# Editing a nanobody against a cysteine hydrolase family protein

The target was a cysteine hydrolase family protein from Enterocloster clostridioformis.

Target sequence: MNTALVIIDIQNDYFPQGKCELFQSEQALKVTKRLLEHFRERKLPIFYVQHISSEGAAFFLPNTKGVQLHKEIEPLSSEYIIVKHTPNSFHETTLQEKLTSLSIKNLVMCGMMTHMCVDTTGRSRKSSLRRQVV

Starting nanobody, numbered sequentially along the chain: QVQLVESGGGLVQAGGSLRLSCAASGFTFSNAIIHWYRQAPGKEREWVAAILGADDTTHYADSVKGRFTISRDNAKNTVYLQMNSLKPEDTAVYYCNVIVRVSPTTQDEYWGQGTQVTVSA

This is the structural model for those sequences.
């Protein structure tokens, strides 16, 4: 299949009791869980983008509960985890290489997509990728 | 300590077949994501095939679909690439790549040293 799911930054610090709770986090989780179920049923590739901040940052600190992916979208062994250190999911990551390697032509993107994060990630160039932000 | 060893490469004439093996030690394949990559002289490394997770879902690059088959034998902790109808364009060093889940949110990635495949016209 030529479609993949990319789940962006569904991590504990964005949820209640996290260091940077977002109002829309629970809605993003609900949508993400629905998409995750759909892609798993079809055996389509799934990518989790996990942001890990440098030491001294306000949230997503290494080795904290806050940086961990939310338990309700816990990755299976067949699913990819891509670590990023900047808002752009493609910057200094293996995401584009992995997408190209599976001949992915269409992306469905979901998660905690600030205007910067979603826009930068969805604008990956130099490929025939088609994308859909949900 | 994880170690990946590719074998089965060699010289073969166009239209021929080879089977590559990648044997792992230090972990088990049963839940791993496994790829074959190749790199021809002067070119960037390119992906060839993948076998994913416990249900053995497979994917192939367009250039090898219908000619190459990835499989694994969990009892032998080994993944295979059966290469049929080989072409001179398939000449490259072939690398085994394994991604292993080490925690609910952490993966480690390992590369083998490669095995040479040469397809003569």

All structures and effects on binding described here came from computational prediction, and none was measured.

1. Predicted binding after Thr105Ser was about the same as for the starting design. In the binder's CDR3 loop, Thr105 had only grazed the target's Gln50, Leu69 and Ile81. Serine, which keeps the hydroxyl but lacks the methyl group, rested against the target's Gln68 and Leu69 and formed a hydrogen bond to the Leu69 backbone. The new contacts brought no clear advantage, perhaps because an exposed hydrogen bond largely replaces one made with water. The starting design remained the current lead.

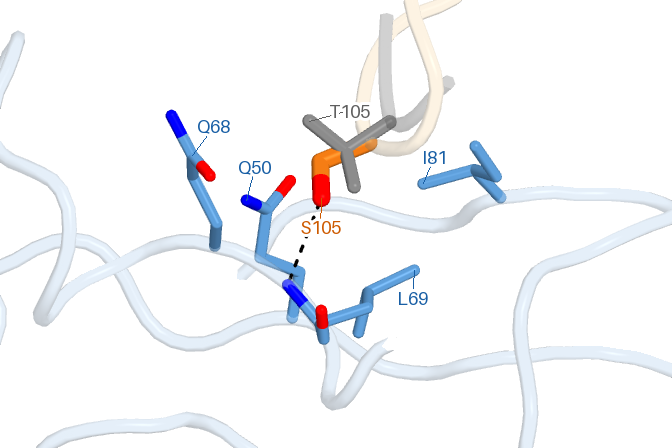
Thr105Ser is shown with the old side chain in gray, the new one in orange, and target residues Gln50, Gln68, Leu69 and Ile81 in blue. In every panel, a dashed line is a polar contact in that particular model; the discussion ignores those that don't recur across predictions.

2. The thing to know about Thr58Ile and Thr106Arg, made together, is that they strengthened the predicted interaction with the target. Binder position 58, in CDR2, had no lasting contact with the target as either threonine or isoleucine. Position 106, in CDR3, only brushed the target's Ile81 before and after, and the new arginine found no salt bridge. The contacts did not explain the gain, and neither edit could be credited alone. Both were carried forward in the current lead.

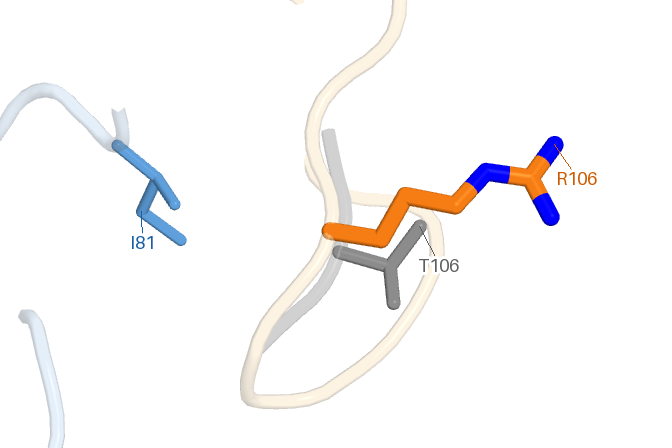
Thr106Arg is shown beside the target's Ile81.

3. Ile99Thr was expected to weaken binding relative to the current lead. The binder's Ile99, in CDR3, had lain against Tyr80, an aromatic residue on a target strand. Threonine is also branched near the backbone, but it is smaller and more polar, and it kept no steady hold on the target. The binder's Arg101 also lost its hydrogen bond to the backbone of the target's Leu76. The likely lesson was that Tyr80 needed a nonpolar partner long enough to reach it. Ile99 was retained.

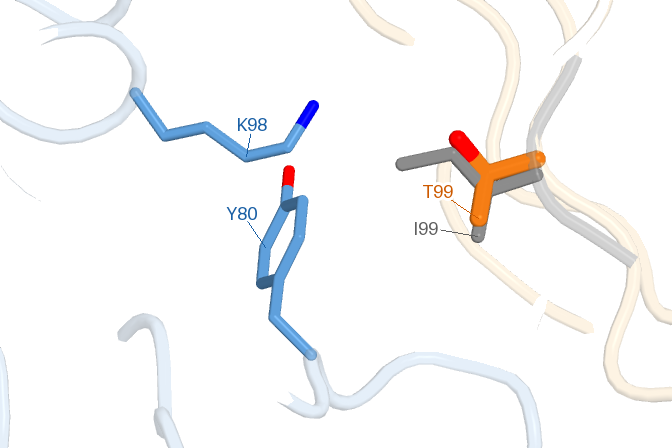
Ile99Thr is shown with the target's Tyr80 and Lys98.

4. In simulations of the complex, the His59Ser variant bound far less favorably than the current lead. The binder's His59, in CDR2, had leaned on the target's Met1, and serine still did so. A small hydroxyl side chain offers methionine less surface than an imidazole ring does, which may have contributed, but the surviving contact left so large a drop mostly unexplained. The edit was discarded.

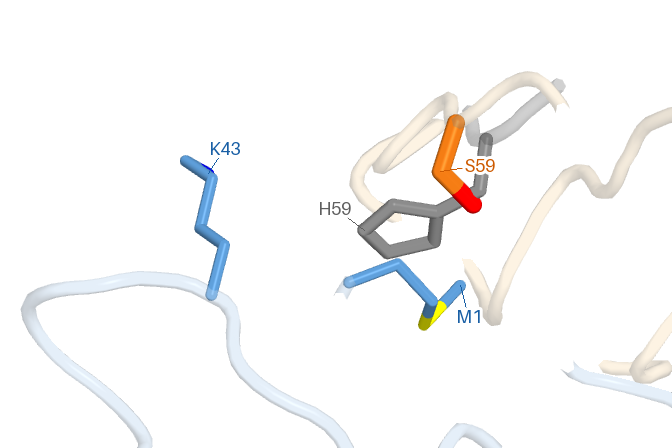
His59Ser is shown with the target's Met1 and Lys43.

5. Computed binding after Gly53Ser was much weaker than for the current lead. Gly53, in the binder's CDR2, had made only glancing contact with Ser77 and Ser78 in a target loop. Serine added a hydrogen bond to Ser77, so the contacts alone would have suggested an improvement. Glycine, however, can adopt backbone angles and fit spaces that other residues cannot, and losing that freedom may have cost more than the bond returned. Glycine stayed.

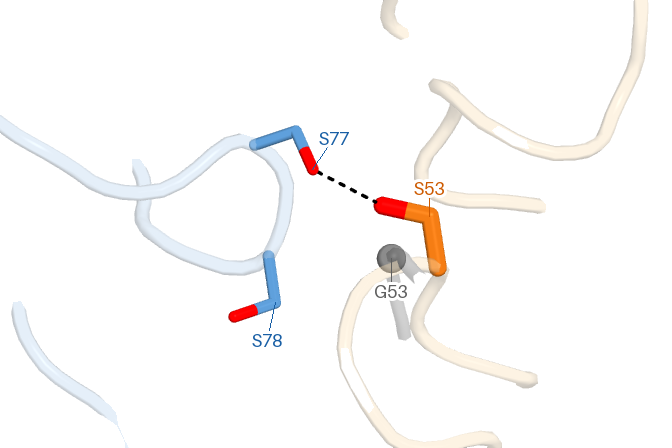
Gly53Ser is shown with the target's Ser77 and Ser78.

6. The thing to know about Arg101Asn is that it was predicted to tighten the interaction with the target. The long Arg101 in the binder's CDR3 had hydrogen-bonded to the backbone of the target's Pro75 and Leu76 and lain against Pro75 and Ile81. Asparagine instead settled against the target's Ser77 and bonded to its backbone. Elsewhere, the binder's Pro104 gained contact with the target's Glu74, while binder residues Trp47 and Thr105 lost contact with the target's Ser101 and Leu69, respectively. A short amide may have suited this loop because it could bond to the backbone without immobilizing a long, charged side chain. The candidate became the current lead.

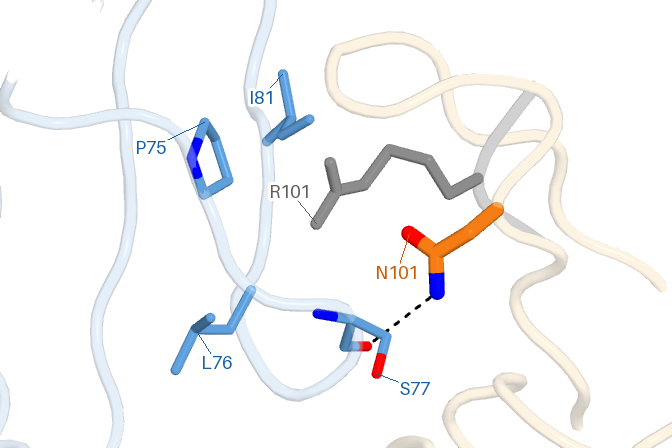
Arg101Asn is shown with the target's Pro75, Leu76, Ser77 and Ile81.

7. Leu52Phe together with Ile99Val was expected to weaken binding greatly against the current lead. In the binder's CDR2, Leu52 had rested on the target's Ser78, and the larger phenylalanine reached Met1 and Tyr80 as well. In CDR3, the shorter valine gave up the contact that Ile99 had made with Tyr80 and only skimmed the target's Lys98. The binder gained a hydrogen bond from its Ser30 backbone to the target's Ser77 and a salt bridge from Asp55 to the target's Lys43, but it lost a bond between its Ala54 backbone and Ser77. The retreat from Tyr80 echoed Ile99Thr, although either edit could have caused the decline. Neither was kept.

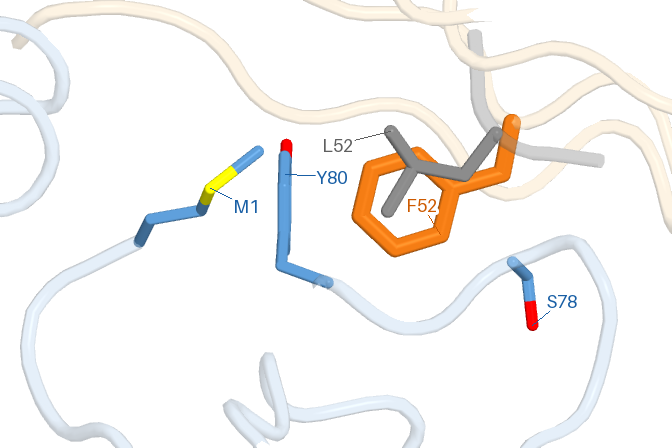
Leu52Phe is shown with the target's Met1, Ser78 and Tyr80.

8. In the modelled complex, the Gly53Asn variant bound far less favorably than the current lead. Where the binder's glycine had just grazed the target's Ser77 and Ser78, asparagine pressed against Ser78, and the surrounding contacts changed. The binder's Leu52 moved from Ser78 to Tyr80, and its Trp47 regained the target's Ser101. Hydrogen bonds were lost between the binder's Ala54 backbone and Ser77, and between its His59 and the backbone of the target's Lys43. A side chain at position 53 seemed to unsettle the way CDR2 sat on the target. The edit was dropped.

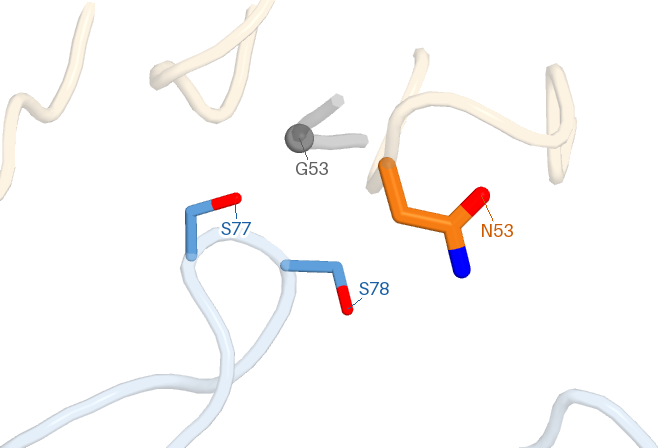
Gly53Asn is shown with the target's Ser77 and Ser78.

9. Predicted binding after His59Lys and Gln107Ser was much weaker than for the current lead. The binder's His59 had contacted the target's Met1 and hydrogen-bonded to the Lys43 backbone. Gln107, in CDR3, had lain along the target's Tyr80 and Ile81 and bonded to the backbone of Glu79 and Ile81. The candidate could not be placed reliably on the target, so its new contacts were unknown. Serine was probably too short to replace the glutamine amide, and lysine may have brought an unwelcome positive charge near Lys43, but the effects could not be separated. Both edits were set aside.

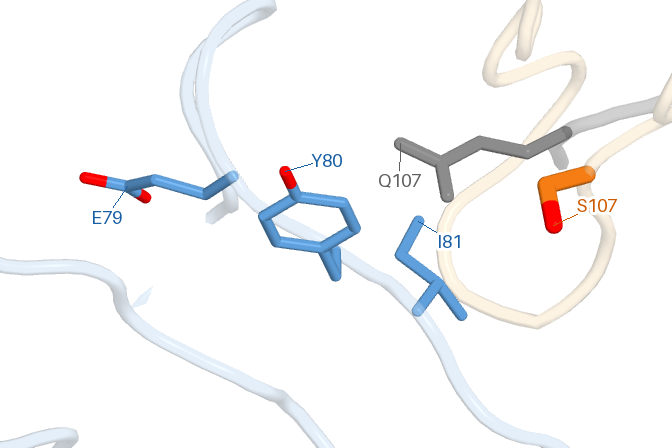
Gln107Ser is shown with the target's Glu79, Tyr80 and Ile81, with the variant laid onto the earlier design's pose.

10. The thing to know about Thr57Ile is that it improved predicted binding over the current lead. Position 57, in the binder's CDR2, lay against the target's Lys43 both before and after the edit. Lysine is charged at its tip, but the rest of its side chain is hydrocarbon, and isoleucine may have covered that stretch better than threonine did. This remained an inference, since no new partner appeared. Ile57 was carried forward in the current lead.

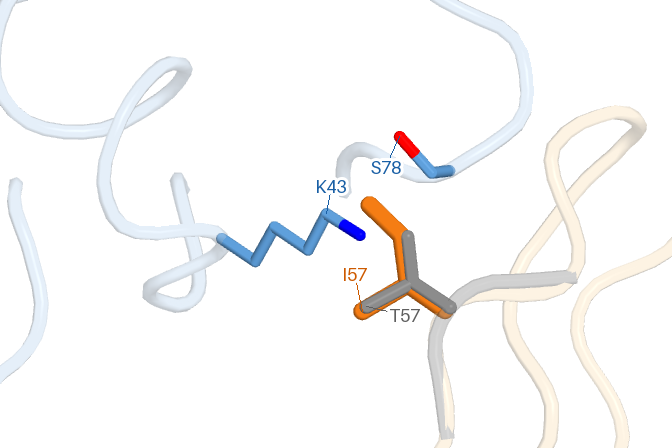
Thr57Ile is shown with the target's Lys43 and Ser78.

11. Asn101Leu combined with Glu109Tyr was expected to leave binding far weaker than in the current lead. Both edits lay in the binder's CDR3, where Asn101 had bonded to the backbone of the target's Ser77 and Glu109 had formed a salt bridge with Lys98 on a target helix. No trustworthy arrangement of the complex emerged. A leucine side chain cannot hydrogen-bond and tyrosine lacks the negative charge, so either loss could have been responsible. The current lead was unchanged.

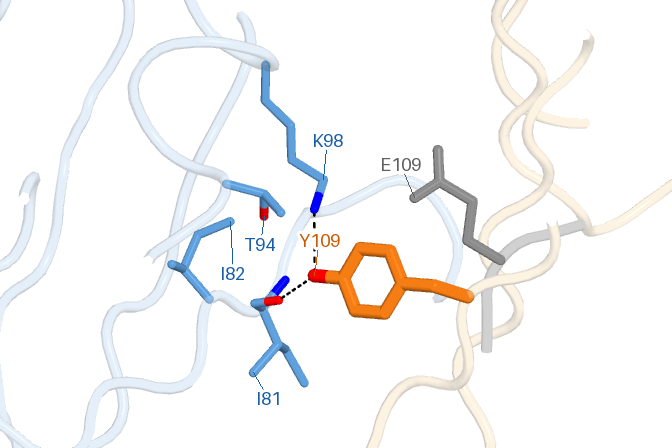
Edit Glu109Tyr is shown with the target's Ile81, Ile82, Thr94 and Lys98.

12. In simulations, the His35Leu variant bound much less favorably than the current lead. The binder's His35, at the end of CDR1, had both nestled against the target's Tyr80 and hydrogen-bonded to it. Leucine made no persistent contact with the target, and the binder shifted its position. This suggested that nonpolar bulk could not stand in for a ring that supplied both a flat surface and a polar partner for the tyrosine. His35 was retained.

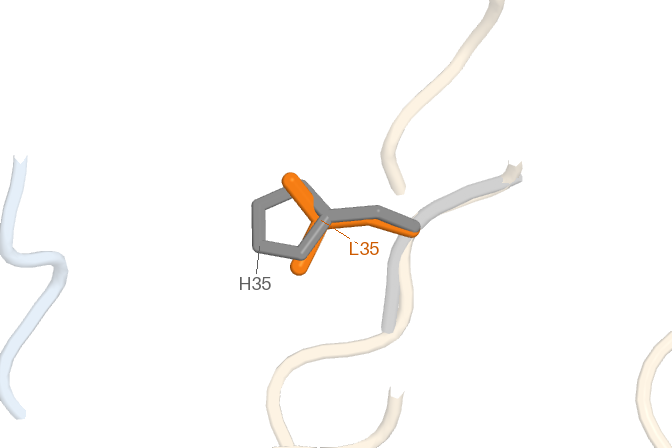
His35Leu is shown with the old binder laid onto the new pose, with no target residue close enough to be drawn.

13. Computed binding after Leu52Tyr was far weaker than for the current lead. Tyrosine kept the binder's contact with the target's Ser78 and added both contact and a hydrogen bond with Tyr80, while the binder's Asp55 gained a bond to Ser78. Yet the bond from the binder's Ala54 backbone to Ser77 disappeared, as it had in the candidate carrying Phe52. An aromatic ring here may have nudged CDR2 out of its preferred seat, at a cost the added contacts did not repay. Leucine stayed.

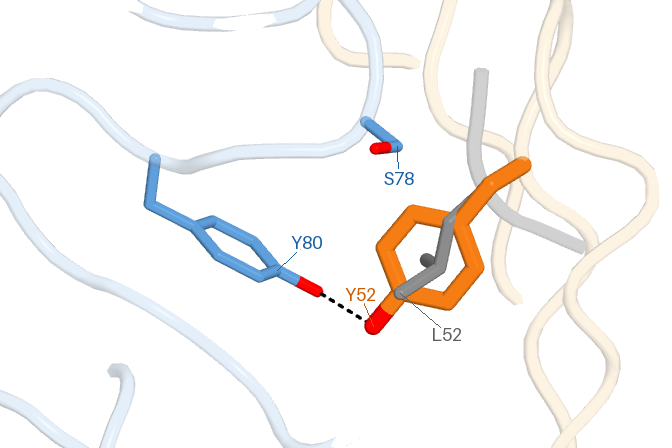
Leu52Tyr is shown with the target's Ser78 and Tyr80.

14. The thing to know about His35Asn is that it weakened the predicted interaction compared with the current lead. Asparagine only brushed the target's Tyr80 and Leu102, without the close fit and hydrogen bond that the binder's histidine had made with Tyr80. The penalty was milder than with leucine, perhaps because the site tolerated a polar group better. Polarity alone was apparently insufficient without the reach and shape of the ring, and the edit was not kept.

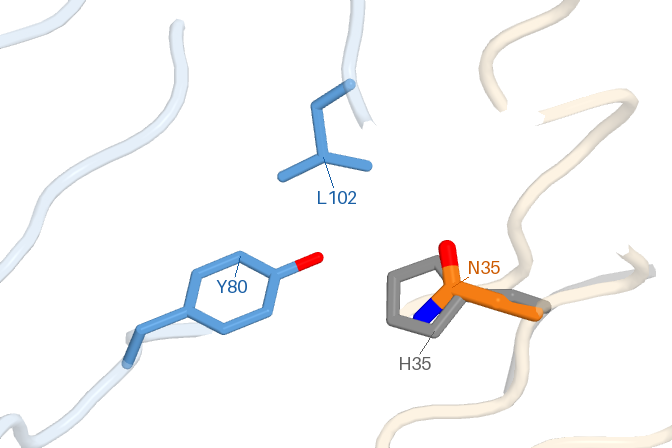
His35Asn is shown with the target's Tyr80 and Leu102.

15. Ala50Leu was expected to weaken binding sharply relative to the current lead. Ala50, at the start of the binder's CDR2, had made no regular contact with the target. Leucine reached the target's Met1, but the hydrogen bond between the binder's Ala54 backbone and the target's Ser77 was lost again. The extra bulk probably disturbed the fit of CDR2, so a residue without contacts of its own was not necessarily free to grow. Alanine was retained.

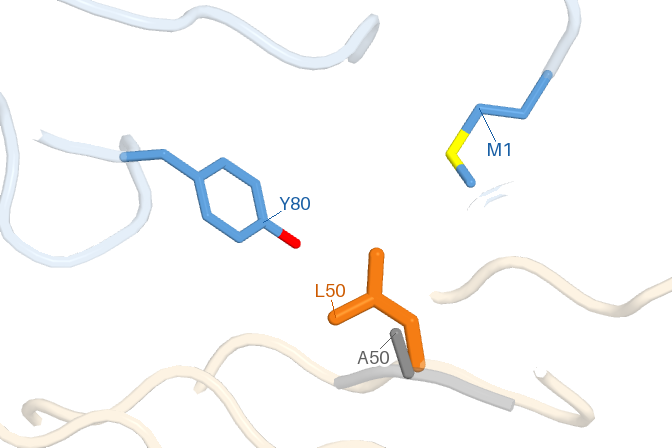
Ala50Leu is shown with the target's Met1 and Tyr80.

16. In the modelled complex, the Ile33Leu variant bound far less favorably than the current lead. Ile33, in the binder's CDR1, had fitted against the target's Ser78 and Tyr80. With leucine, the binder's placement was too uncertain for contacts to be assigned. The two residues have the same atoms and differ in where the side chain branches, so the result pointed to a need for a particular shape beyond hydrophobicity. The edit was discarded.

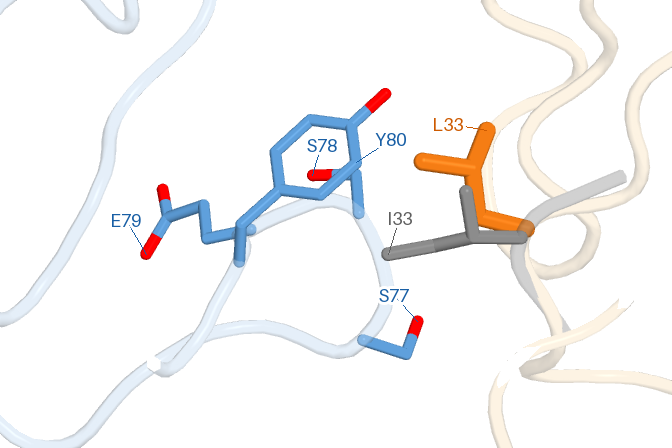
Ile33Leu is shown with the target's Ser77, Ser78, Glu79 and Tyr80, with the variant laid onto the earlier design's pose.

17. Predicted binding after Gly53Glu was weaker than for the current lead. Glutamate lay against the target's Ser78, which the binder's glycine had hardly touched. Meanwhile the binder's Leu52 lost Ser78, and its Ala54 backbone lost the bond to Ser77. The decline was smaller than with serine or asparagine, so it did not simply follow side-chain size. All of these replacements nevertheless fared worse than glycine, consistent with a need for its backbone freedom. Gly53 stayed.

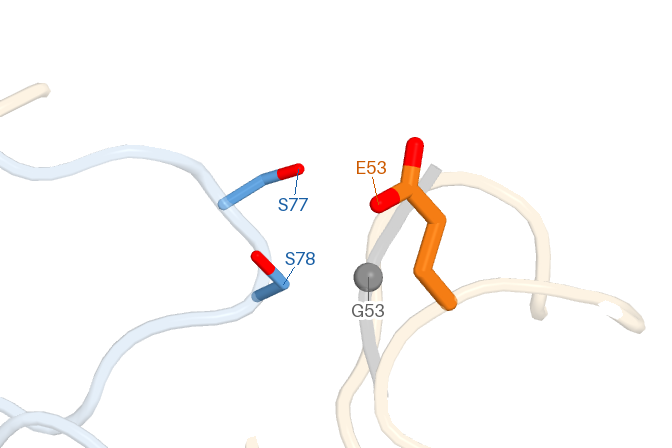
Gly53Glu is shown with the target's Ser77 and Ser78.

The best design overall was candidate 10, which carried Thr57Ile, Thr58Ile, Arg101Asn and Thr106Arg. It was predicted to bind far better than the starting nanobody, and its interface was modelled with confidence.

Final sequence: QVQLVESGGGLVQAGGSLRLSCAASGFTFSNAIIHWYRQAPGKEREWVAAILGADDIIHYADSVKGRFTISRDNAKNTVYLQMNSLKPEDTAVYYCNVIVNVSPTRQDEYWGQGTQVTVSA

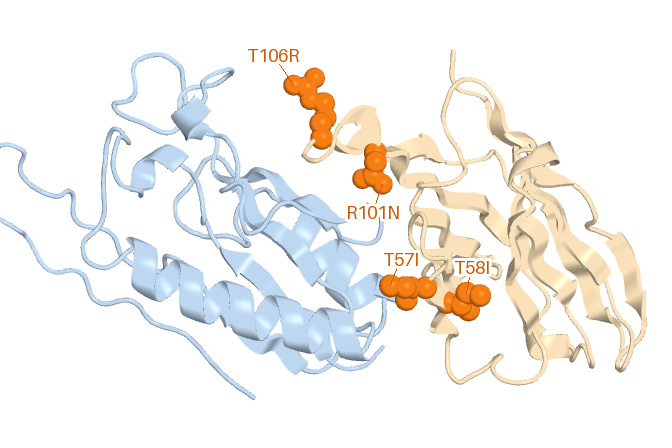
The whole final complex is shown with the target in pale blue, the binder in pale orange, and the side chains that differ from the start as orange spheres.

The predictions favored a binder that closely surrounded the target's Tyr80. That meant isoleucine at binder positions 33 and 99 for a shaped nonpolar fit, and histidine at 35 for ring contact and a hydrogen bond. Amide side chains appeared to suit the nearby target backbone, with Asn101 bonding at Ser77 and Gln107 at Glu79 and Ile81.

In the binder's CDR2, the predictions favored a small Ala50, an aliphatic Leu52 against the target's Ser78, and Gly53, with the Ala54 backbone bonded to Ser77. They also favored a nonpolar Ile57 against the target's Lys43, and His59 between Met1 and the Lys43 backbone. On the target's helix, binder residues Arg45 and Glu109 formed salt bridges with Glu97 and Lys98, respectively, while Tyr37 bonded to Ser101 and Trp47 met Leu102, although none of these was tested by a single edit.

The changes to avoid, according to the predictions, were added bulk at binder positions 50 and 52, replacement of Gly53 or His59, and shortening or reshaping the side chains around the target's Tyr80. Extra contacts often accompanied weaker predicted binding, especially when the hydrogen bond from the binder's Ala54 backbone to the target's Ser77 was lost.